# Substitutions in a nanobody against an actinomycete protein

The starting design is a nanobody that sits against an unannotated protein from Actinomycetes, using all three CDR loops and part of its framework. Every structure and outcome here is a prediction, with no binding measurement behind it.

Target: MALGIIGSPELLFLDEPTTGFDPEARRSFWELIRTLKSEGTTILLTTHYLDEAQELADRVGVINNGKIIEIATPATLGGRNNAPAKVMWLENGISKELLTSNPTDEVIKLSKQFNGPIPELQVLRPNLEEIYLRMIGELK

Starting nanobody: QVQLVESGGGLVQAGGSLRLSCAASGFDVGYYIIYWYRQAPGKEREWVAAIYALGSKLEYADSVKGRFTISRDNAKNTVYLQMNSLKPEDTAVYYCYVGYGGEYWGQGTQVTVSA

Here is the predicted structure of the unmutated complex.
Amino acid sequence: MALGIIGSPELLFLDEPTTGFDPEARRSFWELIRTLKSEGTTILLTTHYLDEAQELADRVGVINNGKIIEIATPATLGGRNNAPAKVMWLENGISKELLTSNPTDEVIKLSKQFNGPIPELQVLRPNLEEIYLRMIGELK
Amino acid sequence: QVQLVESGGGLVQAGGSLRLSCAASGFDVGYYIIYWYRQAPGKEREWVAAIYALGSKLEYADSVKGRFTISRDNAKNTVYLQMNSLKPEDTAVYYCYVGYGGEYWGQGTQVTVSA
């Protein structure tokens, strides 16, 4: 990445800065941003890559229909740190899922239904993208 | 300041109904995910339902699907939890929660379902 930053600006605006980057170039850009933050630079960044927001942002602002609807940390956006976990598995070749705040208890209950390994068991917390989609009404 | 206040709890016989309210101030409930949780004595807090932003998806814990309905009245800035076909197992303190730039919980409202 060629960067025209001179004099370590106090404020930097970046509009979709990694669009078109290959994965290595994106990671290098992320390290540059982290360095600038550590040096005290204030950065306003727009992105449609939610992994980028999760990796770089101290705070995330979600815009929908021309309005800012929430400003939060990546960990707390949309109540993410308290959102229910998703437990997923296969049952007779059919994908099953449920949402729970107590995934350990649910997995224990499931294990009693299966004499052996639970097929394709996953326990997932929502990532930032899933929360974002829930906030803008795009996820079913 | 962001504040959530629950109301509508009480004592009800099994099979009965209650409607809980979560009145919000300091933000517009229509643009945020609002969660209902409950906590029975001696148990961990458990997620019950969520209403997504912008008219939007509703999600329910399996234990309450078909019996509970979450809804929102944007004009009153209030989220509701309609609880039907109540069971003694539904006895708990019910809380609403929003992640508005931080963690905001209501004070809770007690629901007691007698056999």

Numbering runs sequentially along each chain, and residues belong to the nanobody unless marked as the target's. Tyr31 and Tyr32 rest on target Ile69, while Ile33 and Tyr52 meet target Arg134. Tyr35, Tyr37, Tyr97 and Glu103 hydrogen-bond to the target's Gly78–Pro84 loop, and Trp47 lies against target Pro84 and Leu99.

## Threonine in place of Asp28, phenylalanine in place of Tyr31

What does a less polar CDR1 do?

Result: The variant comes out behind in the prediction. Position 28 has no lasting contact either way, while Phe31 only brushes target Ile69 and Met135. Looser packing there may be responsible, though neither substitution is isolated.

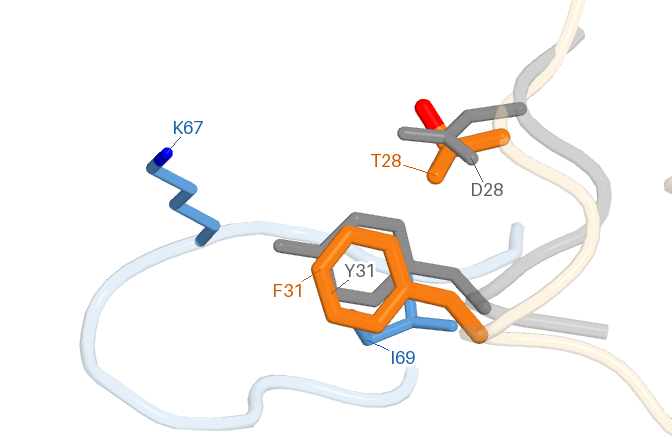
Phenylalanine in place of Tyr31 and threonine in place of Asp28, with old side chains gray, new ones orange, and target Lys67 and Ile69 blue. Only one of the repeated predictions is pictured each time, with dashes for its possible hydrogen bonds; the text counts only contacts that most of the models share.

## Serine in place of Gly101

How does a small side chain fare at this CDR3 position?

Result: It brings a predicted loss. Glycine skims target Glu70, Ile71 and Ala72; with serine, the nanobody cannot be placed reliably. Space may be tight here.

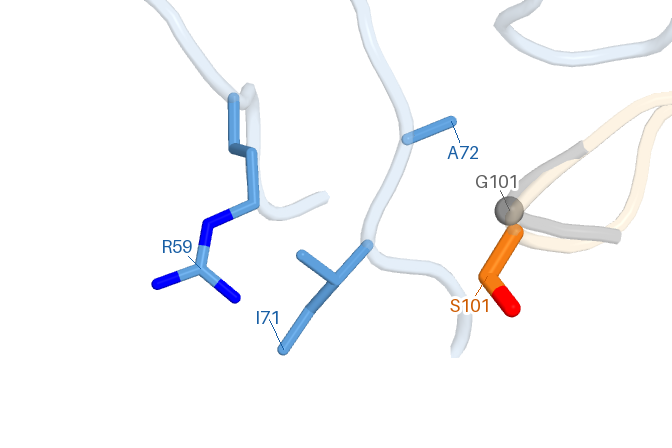
Serine in place of Gly101, with target Arg59, Ile71 and Ala72.

## Glycine in place of Ala53, threonine of Leu58, tyrosine of Gly99, aspartate of Glu103

What follows from shrinking three residues and enlarging another across CDR2 and CDR3?

Result: Binding is far less likely, by the model, and no dependable pose emerges. In the current lead, Ala53 meets target Met135, Glu103 bonds to target Asn81 and Asn82, and Leu58 lacks a stable contact. Gly99 grazes target Gly78 and Gly79, where a ring might clash, but any of the four could contribute.

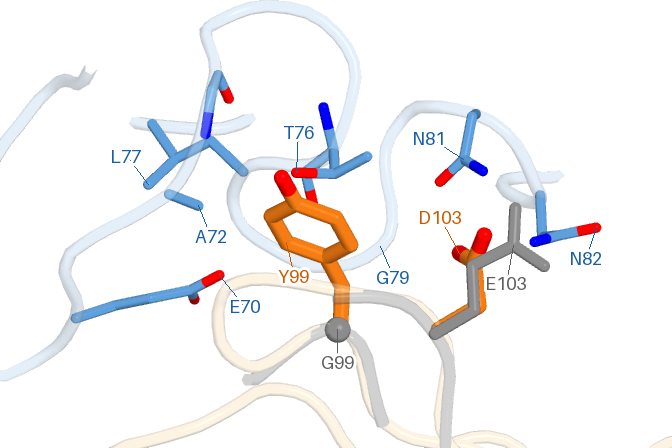
Tyrosine in place of Gly99 and aspartate in place of Glu103, overlaid on the earlier pose with target Glu70, Asn81 and Asn82.

## Glutamine in place of Tyr52, valine of Lys57, asparagine of Gly99, serine of Glu103

How do these neutral residues suit CDR2 and CDR3?

Result: They are predicted to be severely damaging, leaving the binding mode unresolved. The side chains that bonded to target Arg134, Asn81 and Asn82 are replaced, a plausible cause. Lys57 and Gly99 made only glancing contacts, though asparagine could cause crowding.

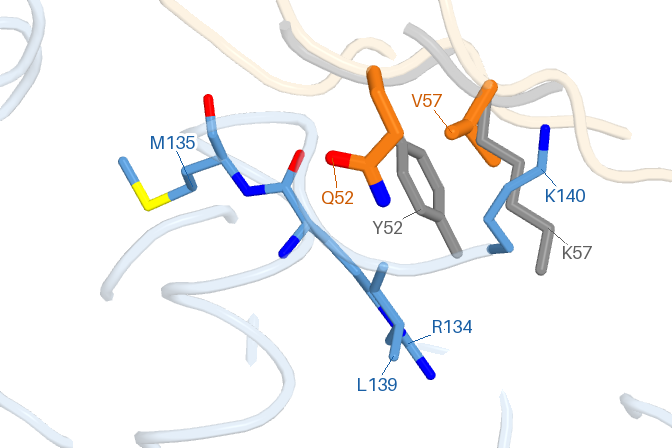
Glutamine in place of Tyr52 and valine in place of Lys57, overlaid on the earlier pose with target Arg134 and Leu139.

## Asparagine in place of Leu54, aspartate in place of Gly99

What does added polarity do in these two loops?

Result: The predicted loss is large, with no convincing placement. Leu54 lightly touched target Ile136. Aspartate may force a charge into the narrow space by target Glu70, although the two effects cannot be separated.

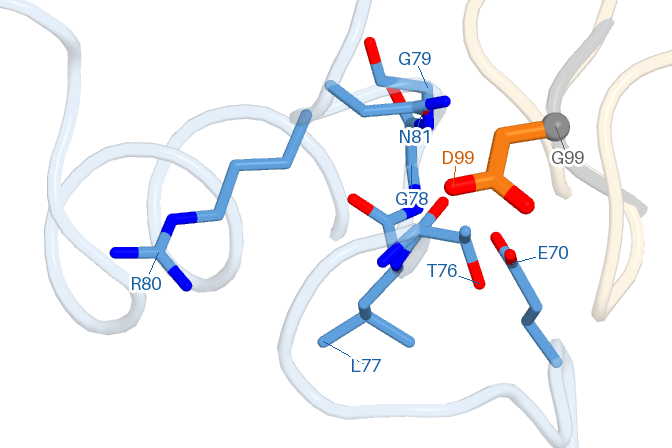
Aspartate in place of Gly99, overlaid on the earlier pose with target Glu70, Gly78 and Gly79.

## Arginine in place of Tyr31

Does a positive charge here in CDR1 matter?

Result: It is predicted to be tolerated, without clear gain, so the starting design remains the current lead. Tyrosine's packing on target Ile69 gives way to light contact with target Asn64, Ile69 and Met135. Tyr52 newly meets target Leu139, perhaps compensating.

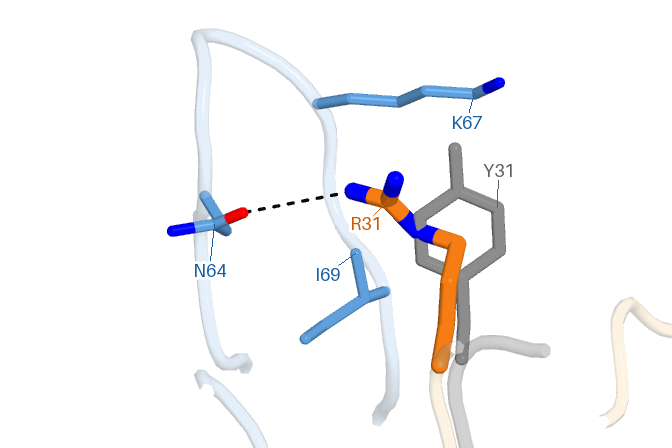
Arginine in place of Tyr31, with target Asn64, Lys67 and Ile69.

## Threonine in place of Leu58

What does this CDR2 substitution do alone?

Result: It comes out ahead in the prediction and becomes the current lead. Neither residue holds a target contact, so the benefit appears indirect. Threonine favors extended backbones and may adjust CDR2, where Tyr52 now presses on target Leu139 and Leu54 on target Ile136.

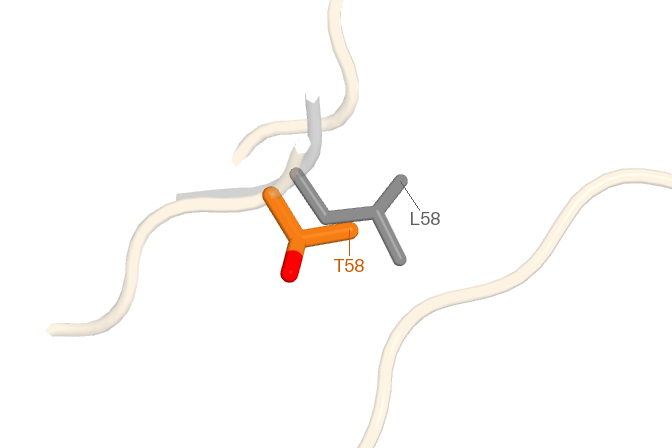
Threonine in place of Leu58, with no target residue near enough to show.

## Phenylalanine in place of Tyr35, asparagine in place of Gly101

What happens with one hydroxyl fewer in CDR1 and an added amide in CDR3?

Result: The pair is expected to reduce affinity. Phe35 still rests on target Ala83 and Pro84 but cannot hydrogen-bond to the backbone of target Gly78. Position 101 also loses the backbone hydrogen bond it makes to target Glu70 in the current lead. Either loss could matter.

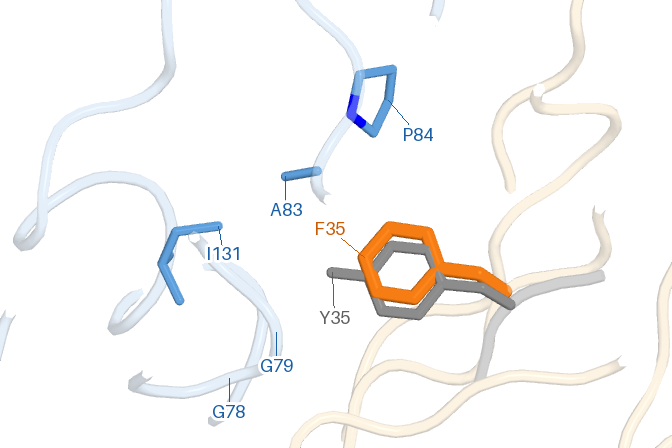
Phenylalanine in place of Tyr35, with target Gly78, Ala83 and Pro84.

## Glutamate in place of Tyr52, isoleucine in place of Leu54

How does CDR2 respond to an acid and a leucine isomer?

Result: The variant falls far behind in the prediction and has no trustworthy pose. Leu54 lay against target Ile136, while Tyr52 both bonded to and packed against target Arg134. Glutamate could in principle pair with arginine, but may be a poor replacement for the ring's broad surface.

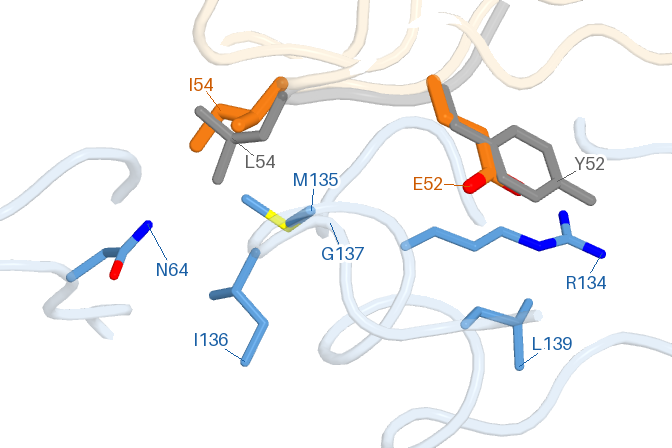
Glutamate in place of Tyr52 and isoleucine in place of Leu54, with target Arg134, Ile136 and Leu139.

## Aspartate in place of Tyr35

Does a short acid suit this CDR1 site?

Result: A large predicted loss follows, and the placement becomes uncertain. Aspartate probably can neither reach target Gly78 nor cover target Ala83 and Pro84 as tyrosine does.

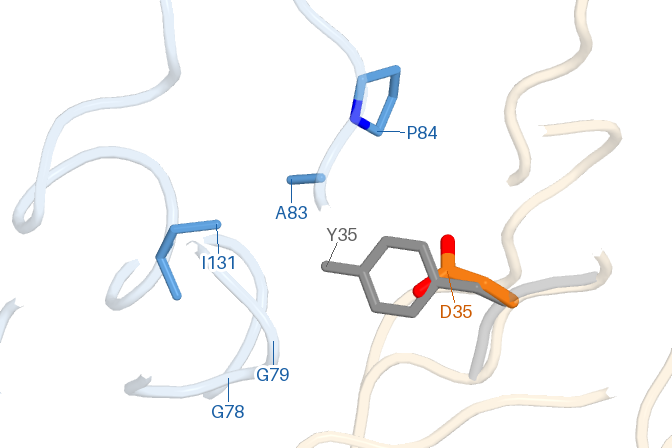
Aspartate in place of Tyr35, overlaid on the earlier pose with target Gly78, Ala83 and Pro84.

## Threonine in place of Asp28, isoleucine of Leu54, arginine of Gly55, aspartate of Glu103

What comes of changing all three loops together?

Result: The combination is predicted to be advantageous, and all four substitutions carry forward. Where glycine had no lasting contact, Arg55 packs against target Glu138 and forms a salt bridge with it. Ile54 keeps the contact with target Ile136, Asp103 bonds to target Asn81 but no longer Asn82, and Thr28 stays unengaged. The salt bridge may explain the gain, but is not tested alone.

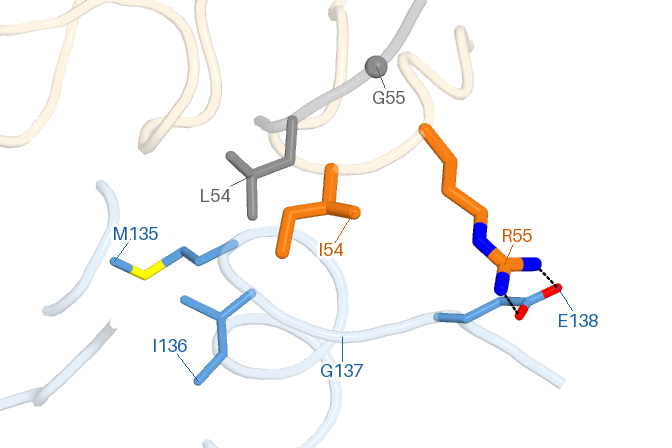
Isoleucine in place of Leu54 and arginine in place of Gly55, with target Ile136 and Glu138.

## Tyrosine in place of Gly99

How does this CDR3 ring fare by itself?

Result: By the model, the variant is much less likely to bind, and no reliable complex forms. Glycine lies just against target Glu70, Gly78 and Gly79, so its faint contacts probably mark a gap too narrow to fill.

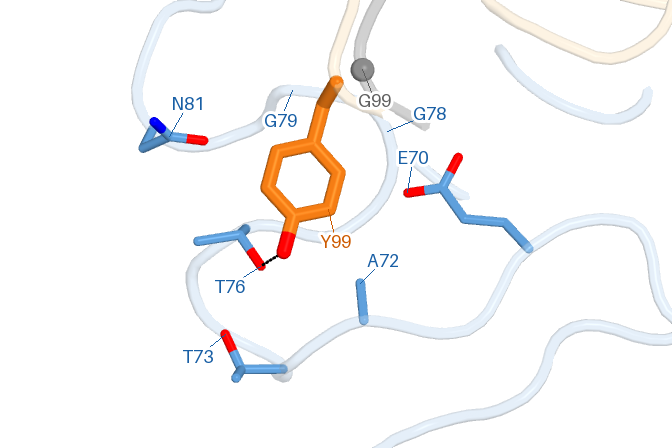
Tyrosine in place of Gly99, with target Glu70, Gly78 and Gly79.

## Serine in place of Tyr32, glycine in place of Ser56

What do smaller residues in CDR1 and CDR2 bring?

Result: They bring a predicted gain, making this variant the current lead. Ser32 gives up tyrosine's packing and hydrogen bond with target Ile69, and position 56 remains unengaged. However, Tyr31 now settles on target Ile69, Ile54 on target Asn64 and Tyr100 on target Glu70. Less bulk or more flexibility may let these residues fit more closely.

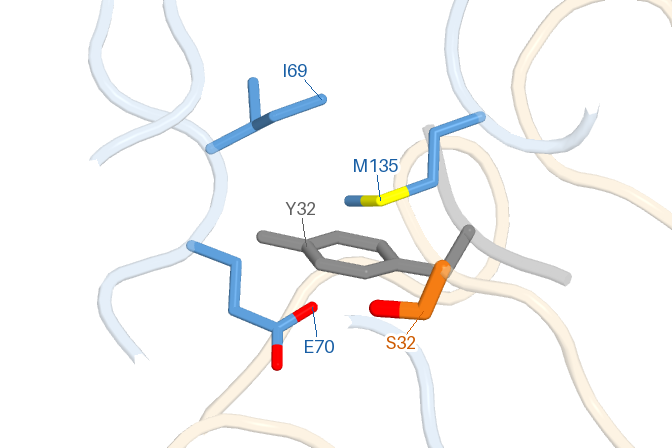
Serine in place of Tyr32, with target Ile69, Glu70 and Met135.

## Phenylalanine in place of Tyr31, tyrosine in place of Ile33

How does this aromatic pair suit CDR1?

Result: It is expected to reduce affinity sharply. Tyr33 keeps isoleucine's partners and adds hydrogen bonds to the backbone of target Ile131 and Met135. Yet Phe31 loses target Lys67 and only grazes target Ile69, Ala53 loses its backbone bond to target Arg134, and Ile54 leaves target Asn64. The larger residue at 33 may gain contacts by displacing its neighbors, though Phe31 could share the blame.

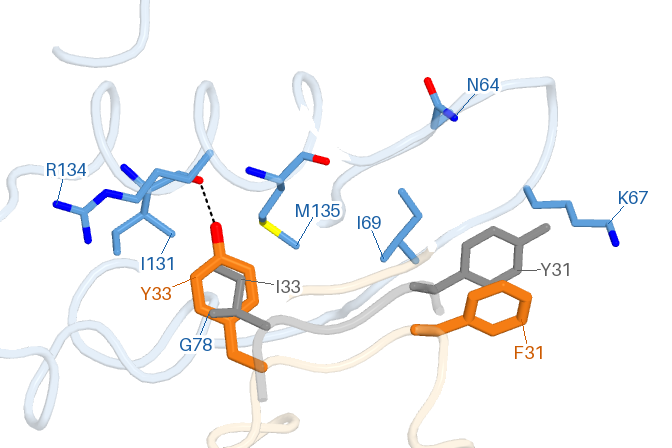
Phenylalanine in place of Tyr31 and tyrosine in place of Ile33, with target Ile69, Ile131 and Met135.

## Glycine in place of Ala53, proline in place of Lys57

What if CDR2 is freer at one point and stiffer at another?

Result: The prediction is essentially unchanged, and the current lead stays. Gly53 keeps the backbone bond to target Arg134 but loses packing on target Met135. In possible compensation, Ile54 gains a backbone bond to that methionine, and Pro57 rests on target Leu139, whereas lysine only brushed target Lys140.

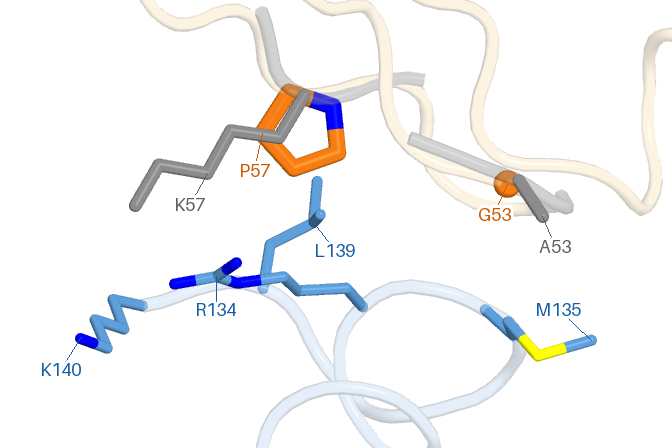
Glycine in place of Ala53 and proline in place of Lys57, with target Arg134, Met135 and Leu139.

## The final design and what the target wants

The best design carries Thr28, Ser32, Ile54, Arg55, Gly56, Thr58 and Asp103. It comes out far ahead of the start in the prediction, with a confidently modelled interface.

Final nanobody: QVQLVESGGGLVQAGGSLRLSCAASGFTVGYSIIYWYRQAPGKEREWVAAIYAIRGKTEYADSVKGRFTISRDNAKNTVYLQMNSLKPEDTAVYYCYVGYGGDYWGQGTQVTVSA

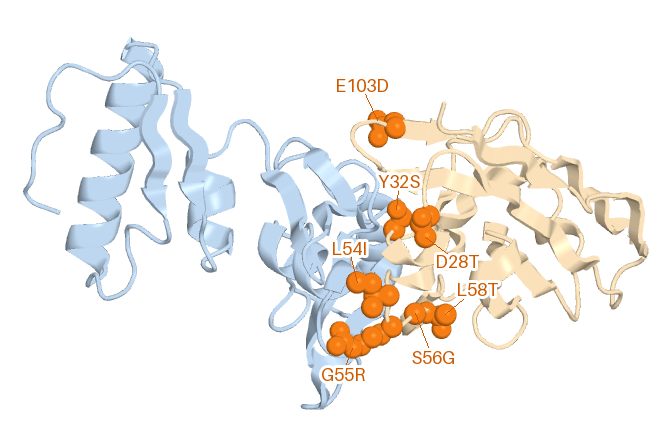
The final complex, with the target pale blue, the nanobody pale orange and side chains that differ from the start as orange spheres.

The predictions favor aromatic residues that combine packing with hydrogen bonding, particularly Tyr35 on the target's Gly78–Pro84 loop and Tyr52 on target Arg134. Tyr37, Trp47 and Tyr97 also line that loop, though they are never varied, and an acid at 103 bonds to target Asn81.

Nonpolar packing comes from Tyr31 on target Ile69, Ile33 and Ala53 on target Met135, and Ile54 on target Ile136. Arginine appears to suit position 55, although in the final model it lies against target Gly137 without the salt bridge.

The predictions also favor keeping glycine at 99 and 101. They argue against aspartate at 35 and, from combined substitutions only, against removing the ring at 52 or adding one at 33.